Side-chain requirements of a minibinder against a DUF306 domain-containing protein

The target is a DUF306 domain-containing protein from Gammaproteobacteria, or possibly one domain of it: MTHKRHYFWLAATIGLLASAYLNAQGEDSSPLENTSWQLVEIKSSSGAVQRPGNPENYLLRFRLNGRAQITADCNEAGATWDHEGNSLRLTELVTTRKLCVAPSLFNFFIMHLQNTRQVELGTERLTLSAENRMAELIFEPYVFTPSF

The starting design is a minibinder of 63 residues: MLVILKRKYDDDGDEYYQLVVIGDDDPDDPSETEPMDYDEALRKLRIFRSAYDDEDTKFEIEL

Structure prediction before any mutation:
């Protein structure tokens, strides 16, 4: 009689621990984490397209710690990124504002990053768009190498 | 690169704060953020530090 009751309690305890472990593994990650991107074009809703002369001057990197590392022509920036479903925001953006050698997409790149509200993640393409899709930033993958 | 939170004074003598960034390749051409109050500058410094924490970047506060 008492032997069966002790076994029942032990089985319930094991089940609760397994559930907690499984929940901790999967619910907080974003497919954007640890991805790095270089700008291919800025597209307006009118169909106008601007392309960087060197895509490697316009980088966006999503860090595991919720920060974004941003290279914007001759300037460096940081931000916080928040991703839920199709929604993306870059907040708390801080950038240096040195005058870059013309022509530069610095101002357009920073403005459109700040206005980003939506994201589409493809296998070889990242698209960030403003609310109402008034403008799009189109990226391709970039291989980032940390320096220590 | 080196990122410095600096206190500065405007023409009226009021204090403001900026992050100043000095690149390794061009130490005589620093770049600056927009002016901020101290609390915002400190928040932005932490963001910058976290965004670049796997780079060879140094961070200072210069008051």
């Amino acid at each position: 009689m008492t032997h069966k009751r002790h076994y029942f309690w032990l089985a319930a305890t094991i089940g609760l621990l397994a559930s907690a472990y499984l929940n901790a593994q999967g619910e907080d990650s974003s497919p954007l984490e640890n991805t790095s991107w270089q700008l291919v074009e800025i597209k307006s809703s009118s169909g106008a397209v601007q392309r960087p002369g060197n895509p490697e001057n316009y980088l966006l990197r999503f860090r595991l710690n919720g920060r974004a590392q941003i290279t914007a022509d001759c300037n460096e920036a940081g931000a916080t990124w928040d991703h839920e479903g199709n929604s993306l925001r870059l907040t708390e953006l801080v950038t240096t504002r040195k005058l870059c050698v013309a022509p530069s997409l610095f101002n357009f790149f920073i403005m459109h990053l700040q206005n980003t509200r939506q994201v589409e993640l493809g296998t070889e393409r990242l698209t960030l768009s403003a609310e109402n899709r008034m403008a799009e930033l189109i990226f391709e993958p970039y291989v980032f190498t940390p320096s220590f | 690169m080196l990122v410095i939170l600096k206190r500065k004074y405007d023409d009226d003598g009021d204090e403001y704060y900026q992050l100043v960034v000095i690149g390794d390749d061009d130490p005589d051409d620093p770049s600056e953020t927009e002016p901020m109050d101290y609390d915002e500058a400190l928040r932005k410094l932490r963001i910058f530090r976290s965004a670049y924490d796997d780079e060879d970047t140094k961070f200072e506060i210069e008051l």

The site is a set of target strands with their adjoining loops. Arg61, Arg63 and Arg67 form a basic flank. The centre consists of the small residues Ala77, Gly78 and Ala79, bordered by Gln69, Glu76, Glu92 and Val94, and a loop carrying Thr96, Arg97 and Lys98 lies beyond. The binder covers the centre with its helix residues Lys44, Ile47, Phe48, Ser50 and Ala51, followed by Tyr52. Its Asp53 and Asp54 face the basic flank, while its loop from Asp29 to Glu34 runs beside the target loop.

Nothing here has been measured, and every structure and outcome comes from computational prediction. Each mutant is compared with the parent, the best design up to that point, and all edits are to the binder.

1. Glu32Ala ranks lower than the parent and is discarded. This loop residue makes a backbone hydrogen bond with target Arg97, which alanine preserves, so the direct contact does not explain the result. The loss of a negative charge near target Arg97 and Lys98 may contribute, as may the loss of a distant hydrogen bond from binder Ser50 to target Arg63.

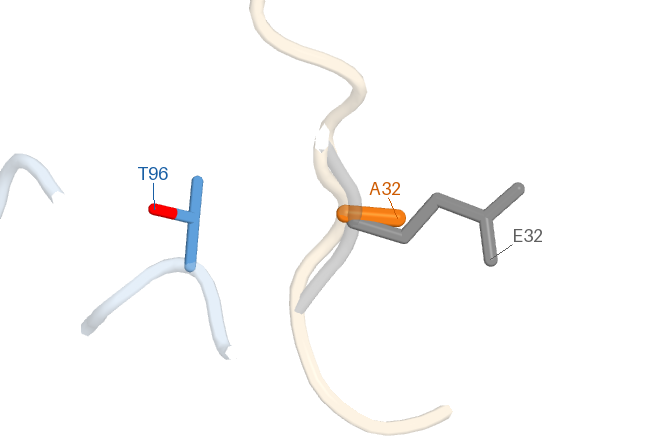
Glu32Ala near target Thr96, with the old side chain in gray, the new one in orange and the target in blue. The close-ups each come from a single predicted structure, whose polar contacts are dashed; some don't hold up in repeat predictions, and the text doesn't count them.

2. Leu19Tyr, Lys44Met and Asp54Glu together have a strongly negative predicted effect, and the parent stands. Tyr19 meets target Thr96, whereas leucine only grazes Val94, and Met44 exchanges target Glu92 for Thr96. Glu54 keeps its charge but holds none of the aspartate's contacts, including the salt bridges to target Arg61 and Arg63. The whole binder shifts, and no single edit can be blamed.

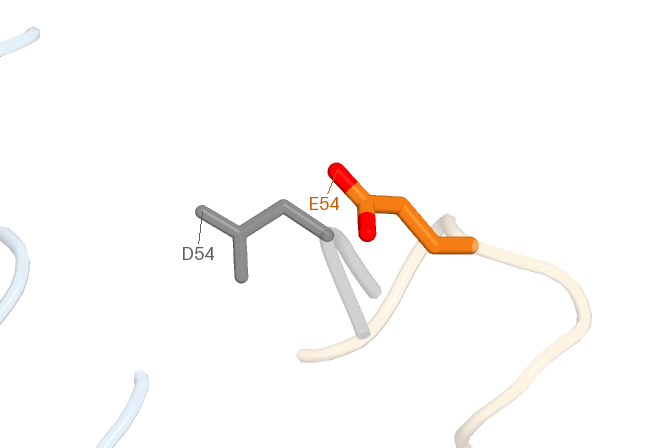
Asp54Glu, with the old binder laid onto the new pose and no target residue near enough to be drawn.

3. Glu32Lys is far inferior by the score and is not kept. The backbone bond to target Arg97 again survives. Since reversing the charge costs more than removing it, repulsion from the target's Arg97 and Lys98 is a reasonable inference, although Glu32 itself forms no salt bridge.

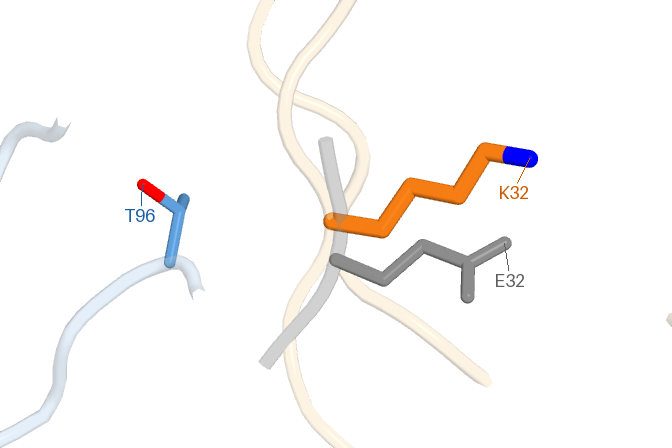
Glu32Lys beside target Thr96.

4. Ala51Leu is predicted to impair binding severely, leaving the parent unchanged. Ala51 lies against target Gln69, and its backbone accepts a hydrogen bond from target Arg63. With leucine, the binder cannot be placed reliably. The helix probably approaches the target too closely here to accommodate a larger side chain.

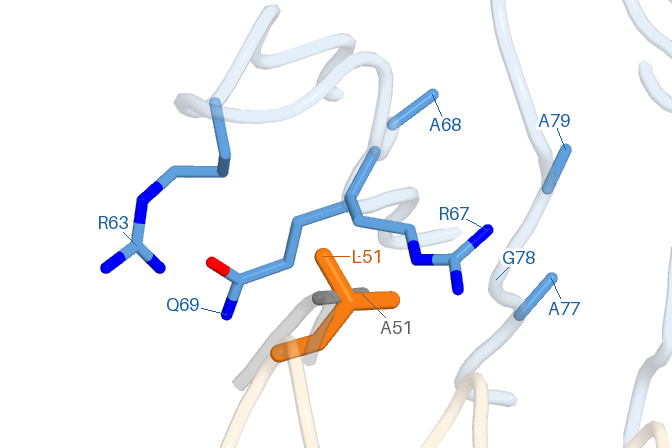
Ala51Leu among target Arg63, Arg67, Ala68, Gln69 and Ala77 to Ala79.

5. Tyr52Trp ranks higher and becomes the parent. Tyrosine, just past the helix, hydrogen-bonds to target Glu76 and to the backbone of Ile70 and Ala77. Tryptophan retains the Ala77 bond and the contact with target Gln69, and now rests against Glu76. The indole plausibly suits this surface because it offers a broader ring while still donating a hydrogen bond. Nearby, the backbone of binder Ala51 gains a bond to Gln69.

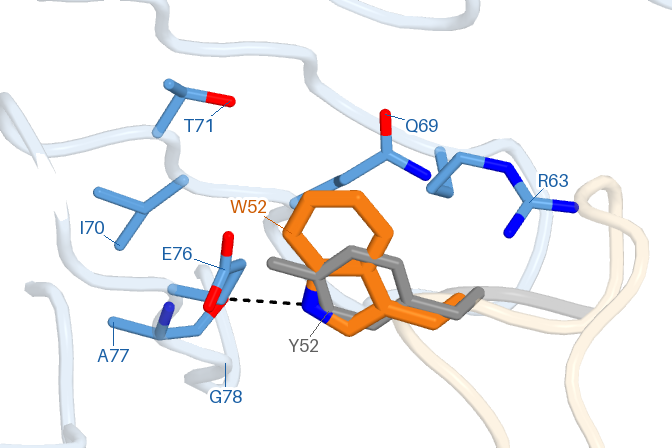
Tyr52Trp with target Gln69, Ile70, Glu76 and Ala77.

6. The predicted effect of Ala51Val is strongly negative, and the edit is dropped. Valine keeps the backbone bond to target Arg63, loses that to Gln69, and presses against Arg63, Arg67, Ala68 and Gln69. Its binder neighbour Ser50 loses its backbone bonds to target Arg63 and Asn65. The added contacts therefore look like crowding, in which a branched side chain displaces the end of the helix from its polar partners.

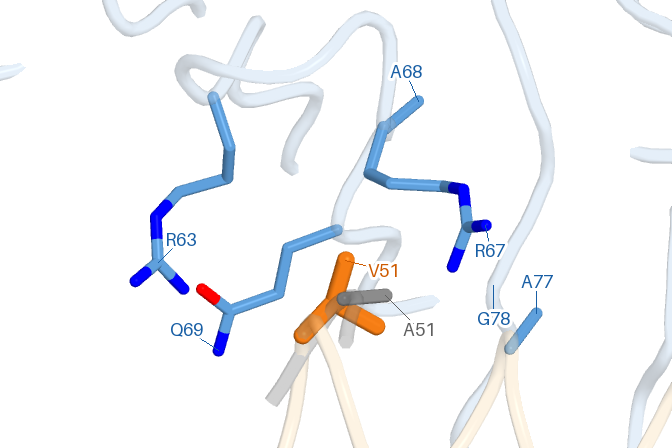
Ala51Val with target Arg63, Arg67, Ala68 and Gln69.

7. Ser50Phe ranks far lower and is rejected. Serine touches target Arg67 and bonds through its backbone to Arg63 and Asn65. Phenylalanine lies against Asn65 and Arg67, but the hydrogen bonds disappear. An aromatic ring seems a poor substitute for them on this polar edge, and the case shows that a side-chain edit can disturb bonds made by the backbone.

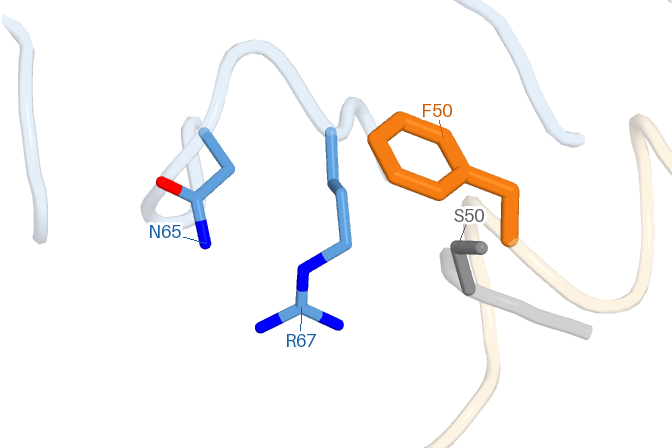
Ser50Phe beside target Asn65 and Arg67.

8. Combining Ser31Ala, Glu32Ala and Ala51Val gives a mutant far inferior by the score, so the parent remains. Ala31 still touches target Thr96 and Lys98, and Ala32 still bonds to the Arg97 backbone. Val51 again meets target Arg67, Ala68 and Gln69 while losing its bond to Gln69. Valine alone causes a large decline in this same parent, so it could account for the result without any contribution from the loop edits.

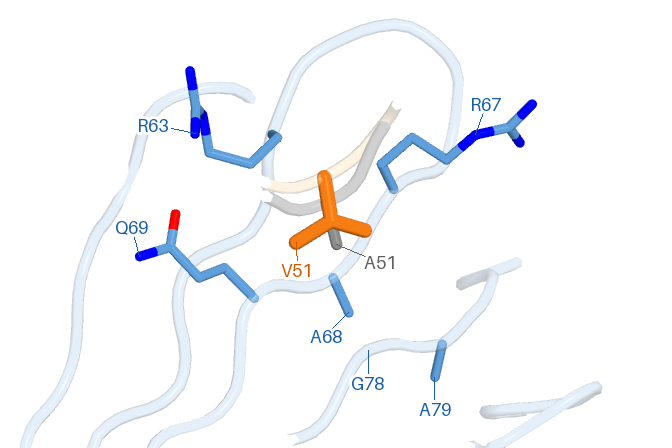
Ala51Val in the combined mutant, with target Arg63, Arg67, Ala68 and Gln69.

9. Met1Val, Ala51Asp and Asp54Glu are predicted to impair binding greatly, and none is retained. In the parent, Met1 only brushes target Glu76, whereas Ala51 bonds to Arg63 and Gln69, and Asp54 pairs with Arg61 and Arg63. The mutant has no dependable placement from which to read new contacts. A larger, charged residue at position 51 would fit the crowding explanation, but the edits cannot be separated.

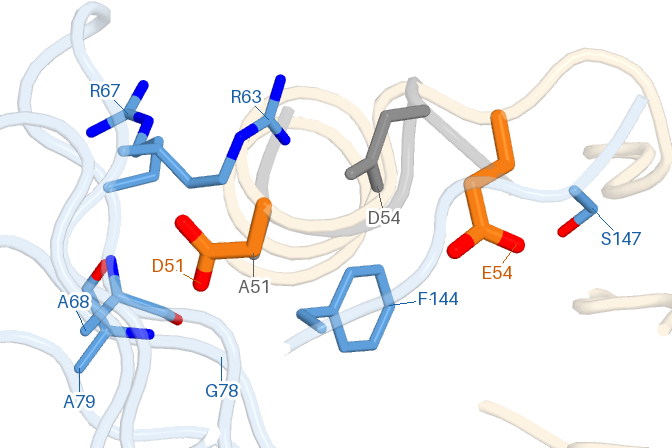
Ala51Asp and Asp54Glu laid onto the parent's pose, with target Arg63, Arg67, Phe144 and Ser147.

10. With Ile47Tyr the design ranks far lower, and isoleucine stays. From the helix, Ile47 contacts target Arg67, Ala79 and Glu92. Tyrosine reaches the long side chains of Arg67 and Glu92 but loses Ala79, and binder Ser50 loses its bond to target Asn65. A compact aliphatic group probably settles against the small alanine better than a long, rigid ring can.

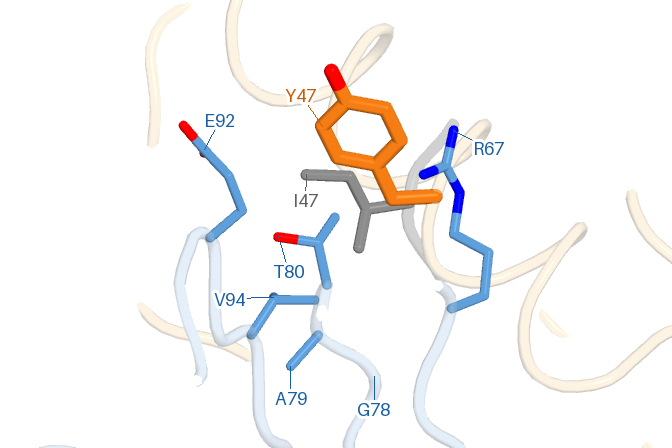
Ile47Tyr with target Arg67, Ala79, Glu92 and Val94.

11. Phe48His has a large negative predicted effect and is set aside. Phenylalanine extends from the helix over target Glu76, Ala77 and Val94, whereas histidine leaves the binder's position uncertain. The smaller, more polar ring presumably covers the nonpolar surface of Ala77 and Val94 less well.

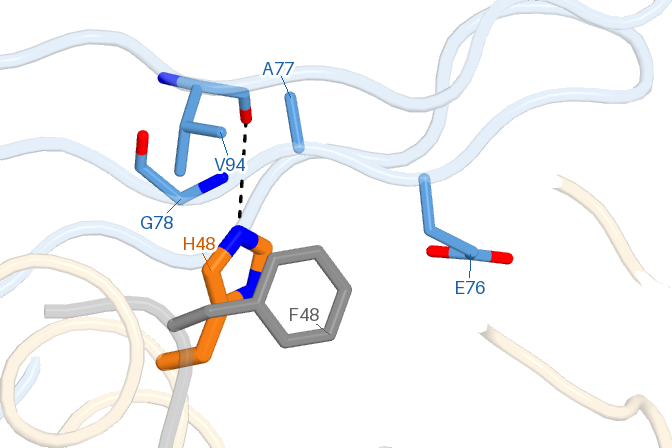
Phe48His with target Glu76, Ala77, Gly78 and Val94.

12. Gly23Lys, Ser31Ala and Glu32Ala are together predicted to improve binding, and all three pass into the new parent. Gly23 has no stable partner, but Lys23 reaches from its loop to form a salt bridge with target Glu76. The alanines preserve the existing contacts with target Thr96, Arg97 and Lys98, and binder Asp29 gains a backbone bond to Lys98. The new salt bridge is a plausible contributor, given that Glu32Ala alone is unfavourable in the starting design. Lys23 is not tested alone, however, so the gain belongs to the set.

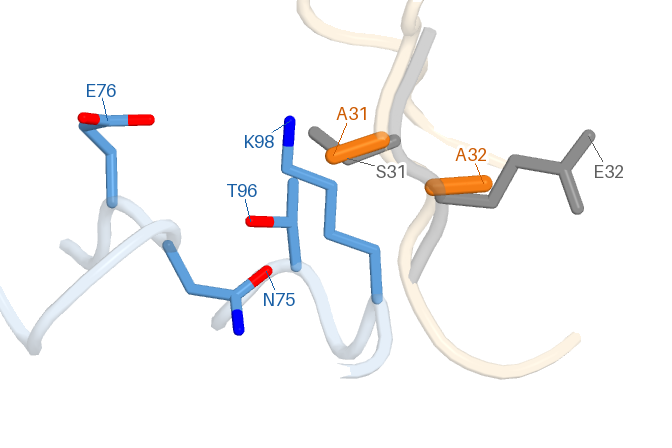
Ser31Ala and Glu32Ala with target Asn75, Glu76, Thr96 and Lys98.

13. The mutant carrying Leu19Ile, Pro30Ser and Asp54Ile is inferior by the score and does not replace the parent. Positions 19 and 30 are marginal to the interface both before and after. Ile54 gives up the salt bridges to target Arg61 and Arg63 and the hydrogen bond to Gln69, and scarcely reaches those residues. Removing a carboxylate from the basic flank is the likeliest cause, though it is not isolated.

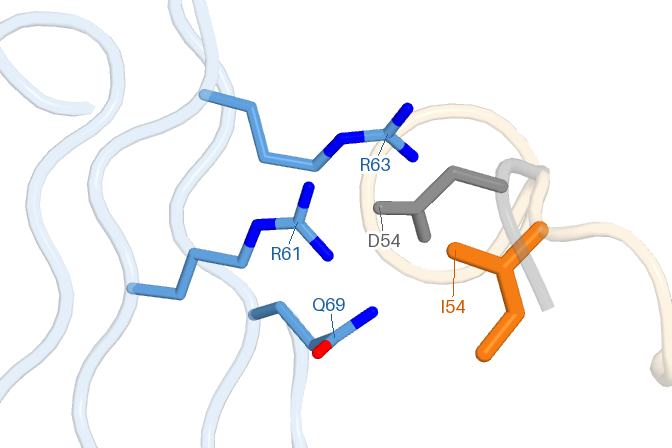
Asp54Ile with target Arg61, Arg63 and Gln69.

14. Lys23Gln, Ile47Glu and Asp54Leu rank far lower as a group and are discarded. No reliable arrangement of the complex emerges, so any explanation rests on the parent's contacts. The edits remove the charges that pair with target Glu76, Arg61 and Arg63, and put an acid where isoleucine meets target Ala79 and Glu92. Any of these changes could be costly.

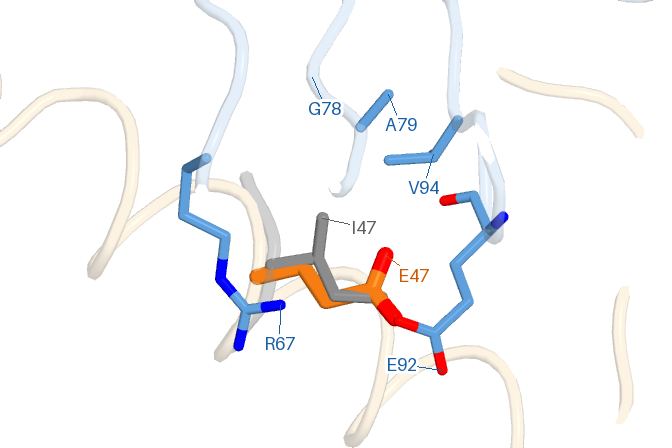
Ile47Glu laid onto the parent's pose, with target Arg67, Ala79, Glu92 and Val94.

15. For Leu19Tyr, Ser50Pro and Ala51Lys, the predicted effect is strongly negative, and the parent is retained. Leu19 only skims target Val94, but Ser50 and Ala51 bond to target Arg63, Asn65 and Gln69. The mutant's position on the target is unresolved. Proline may distort the helix, and lysine would bring both bulk and positive charge into a tight space beside the target arginines.

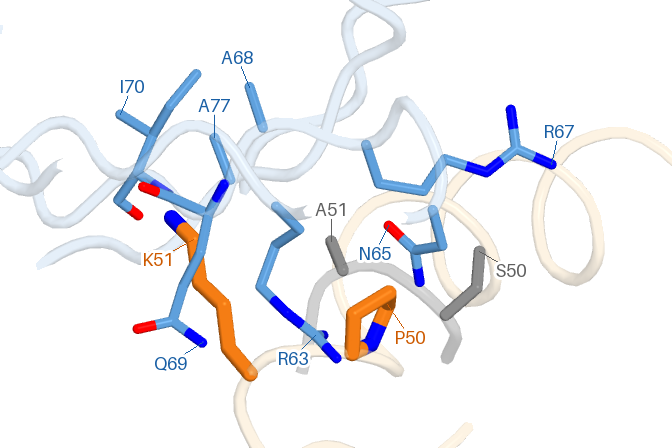
Ser50Pro and Ala51Lys laid onto the parent's pose, with target Arg63, Asn65, Arg67 and Gln69.

16. Phe48Trp, Ser50Phe and Ala51Val together are far inferior by the score and are not adopted. In the parent these helix positions span the target from Val94 to Arg63, but the mutant yields no trustworthy contacts. Ser50Phe and Ala51Val are each strongly unfavourable alone, so the result says little about tryptophan at position 48.

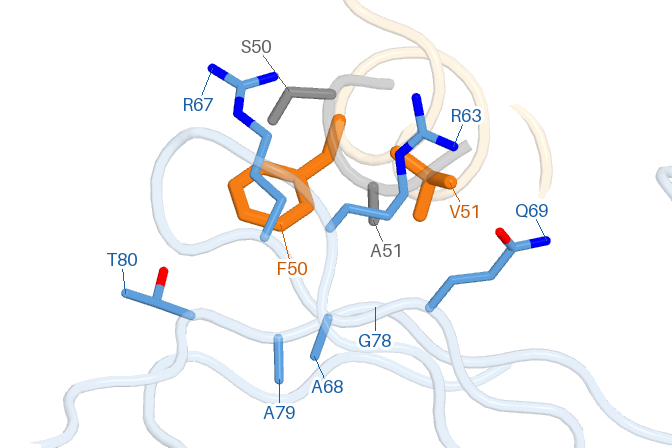
Ser50Phe and Ala51Val with target Arg63, Arg67, Ala68 and Gln69.

The best design overall is mutant 12, which carries Gly23Lys, Ser31Ala, Glu32Ala and Tyr52Trp and ranks far higher than the starting design. Its interface is predicted with confidence, and its sequence is: MLVILKRKYDDDGDEYYQLVVIKDDDPDDPAATEPMDYDEALRKLRIFRSAWDDEDTKFEIEL

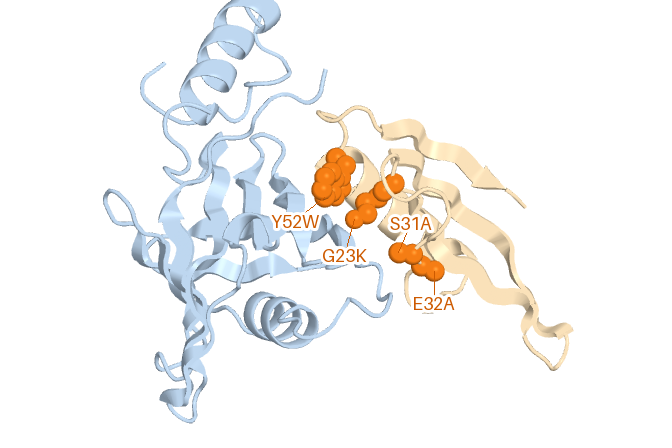
The final complex, with the target in pale blue, the binder in pale orange and the side chains that differ from the start as orange spheres.

The predictions favour an interface carried by the binder's helix and the residues just after it. At the centre they prefer a compact aliphatic Ile47 against target Ala79, a nonpolar aromatic Phe48 over target Ala77 and Val94, and Trp52, whose broad ring also bonds to the Ala77 backbone. Tyr52Trp is the only improvement traced to a single edit. Binder positions 50 and 51 do best as the small serine and alanine, apparently so that their backbone can reach target Arg63, Asn65 and Gln69.

Around this centre, the favoured design matches the target's charges, with binder Asp53 and Asp54 at the basic flank, Lys23 opposite target Glu76 and Asp29 opposite target Lys98. This pattern rests on modelled contacts and combined edits, so it is less firmly established. The binder's loop keeps its backbone bond to target Arg97, and alanines at 31 and 32 are acceptable in the company of Lys23. The predictions argue against bulk at 50 or 51, tyrosine at 47, histidine at 48 and lysine at 32. Every combination that replaces Asp54 also ranks lower, even when glutamate preserves its charge.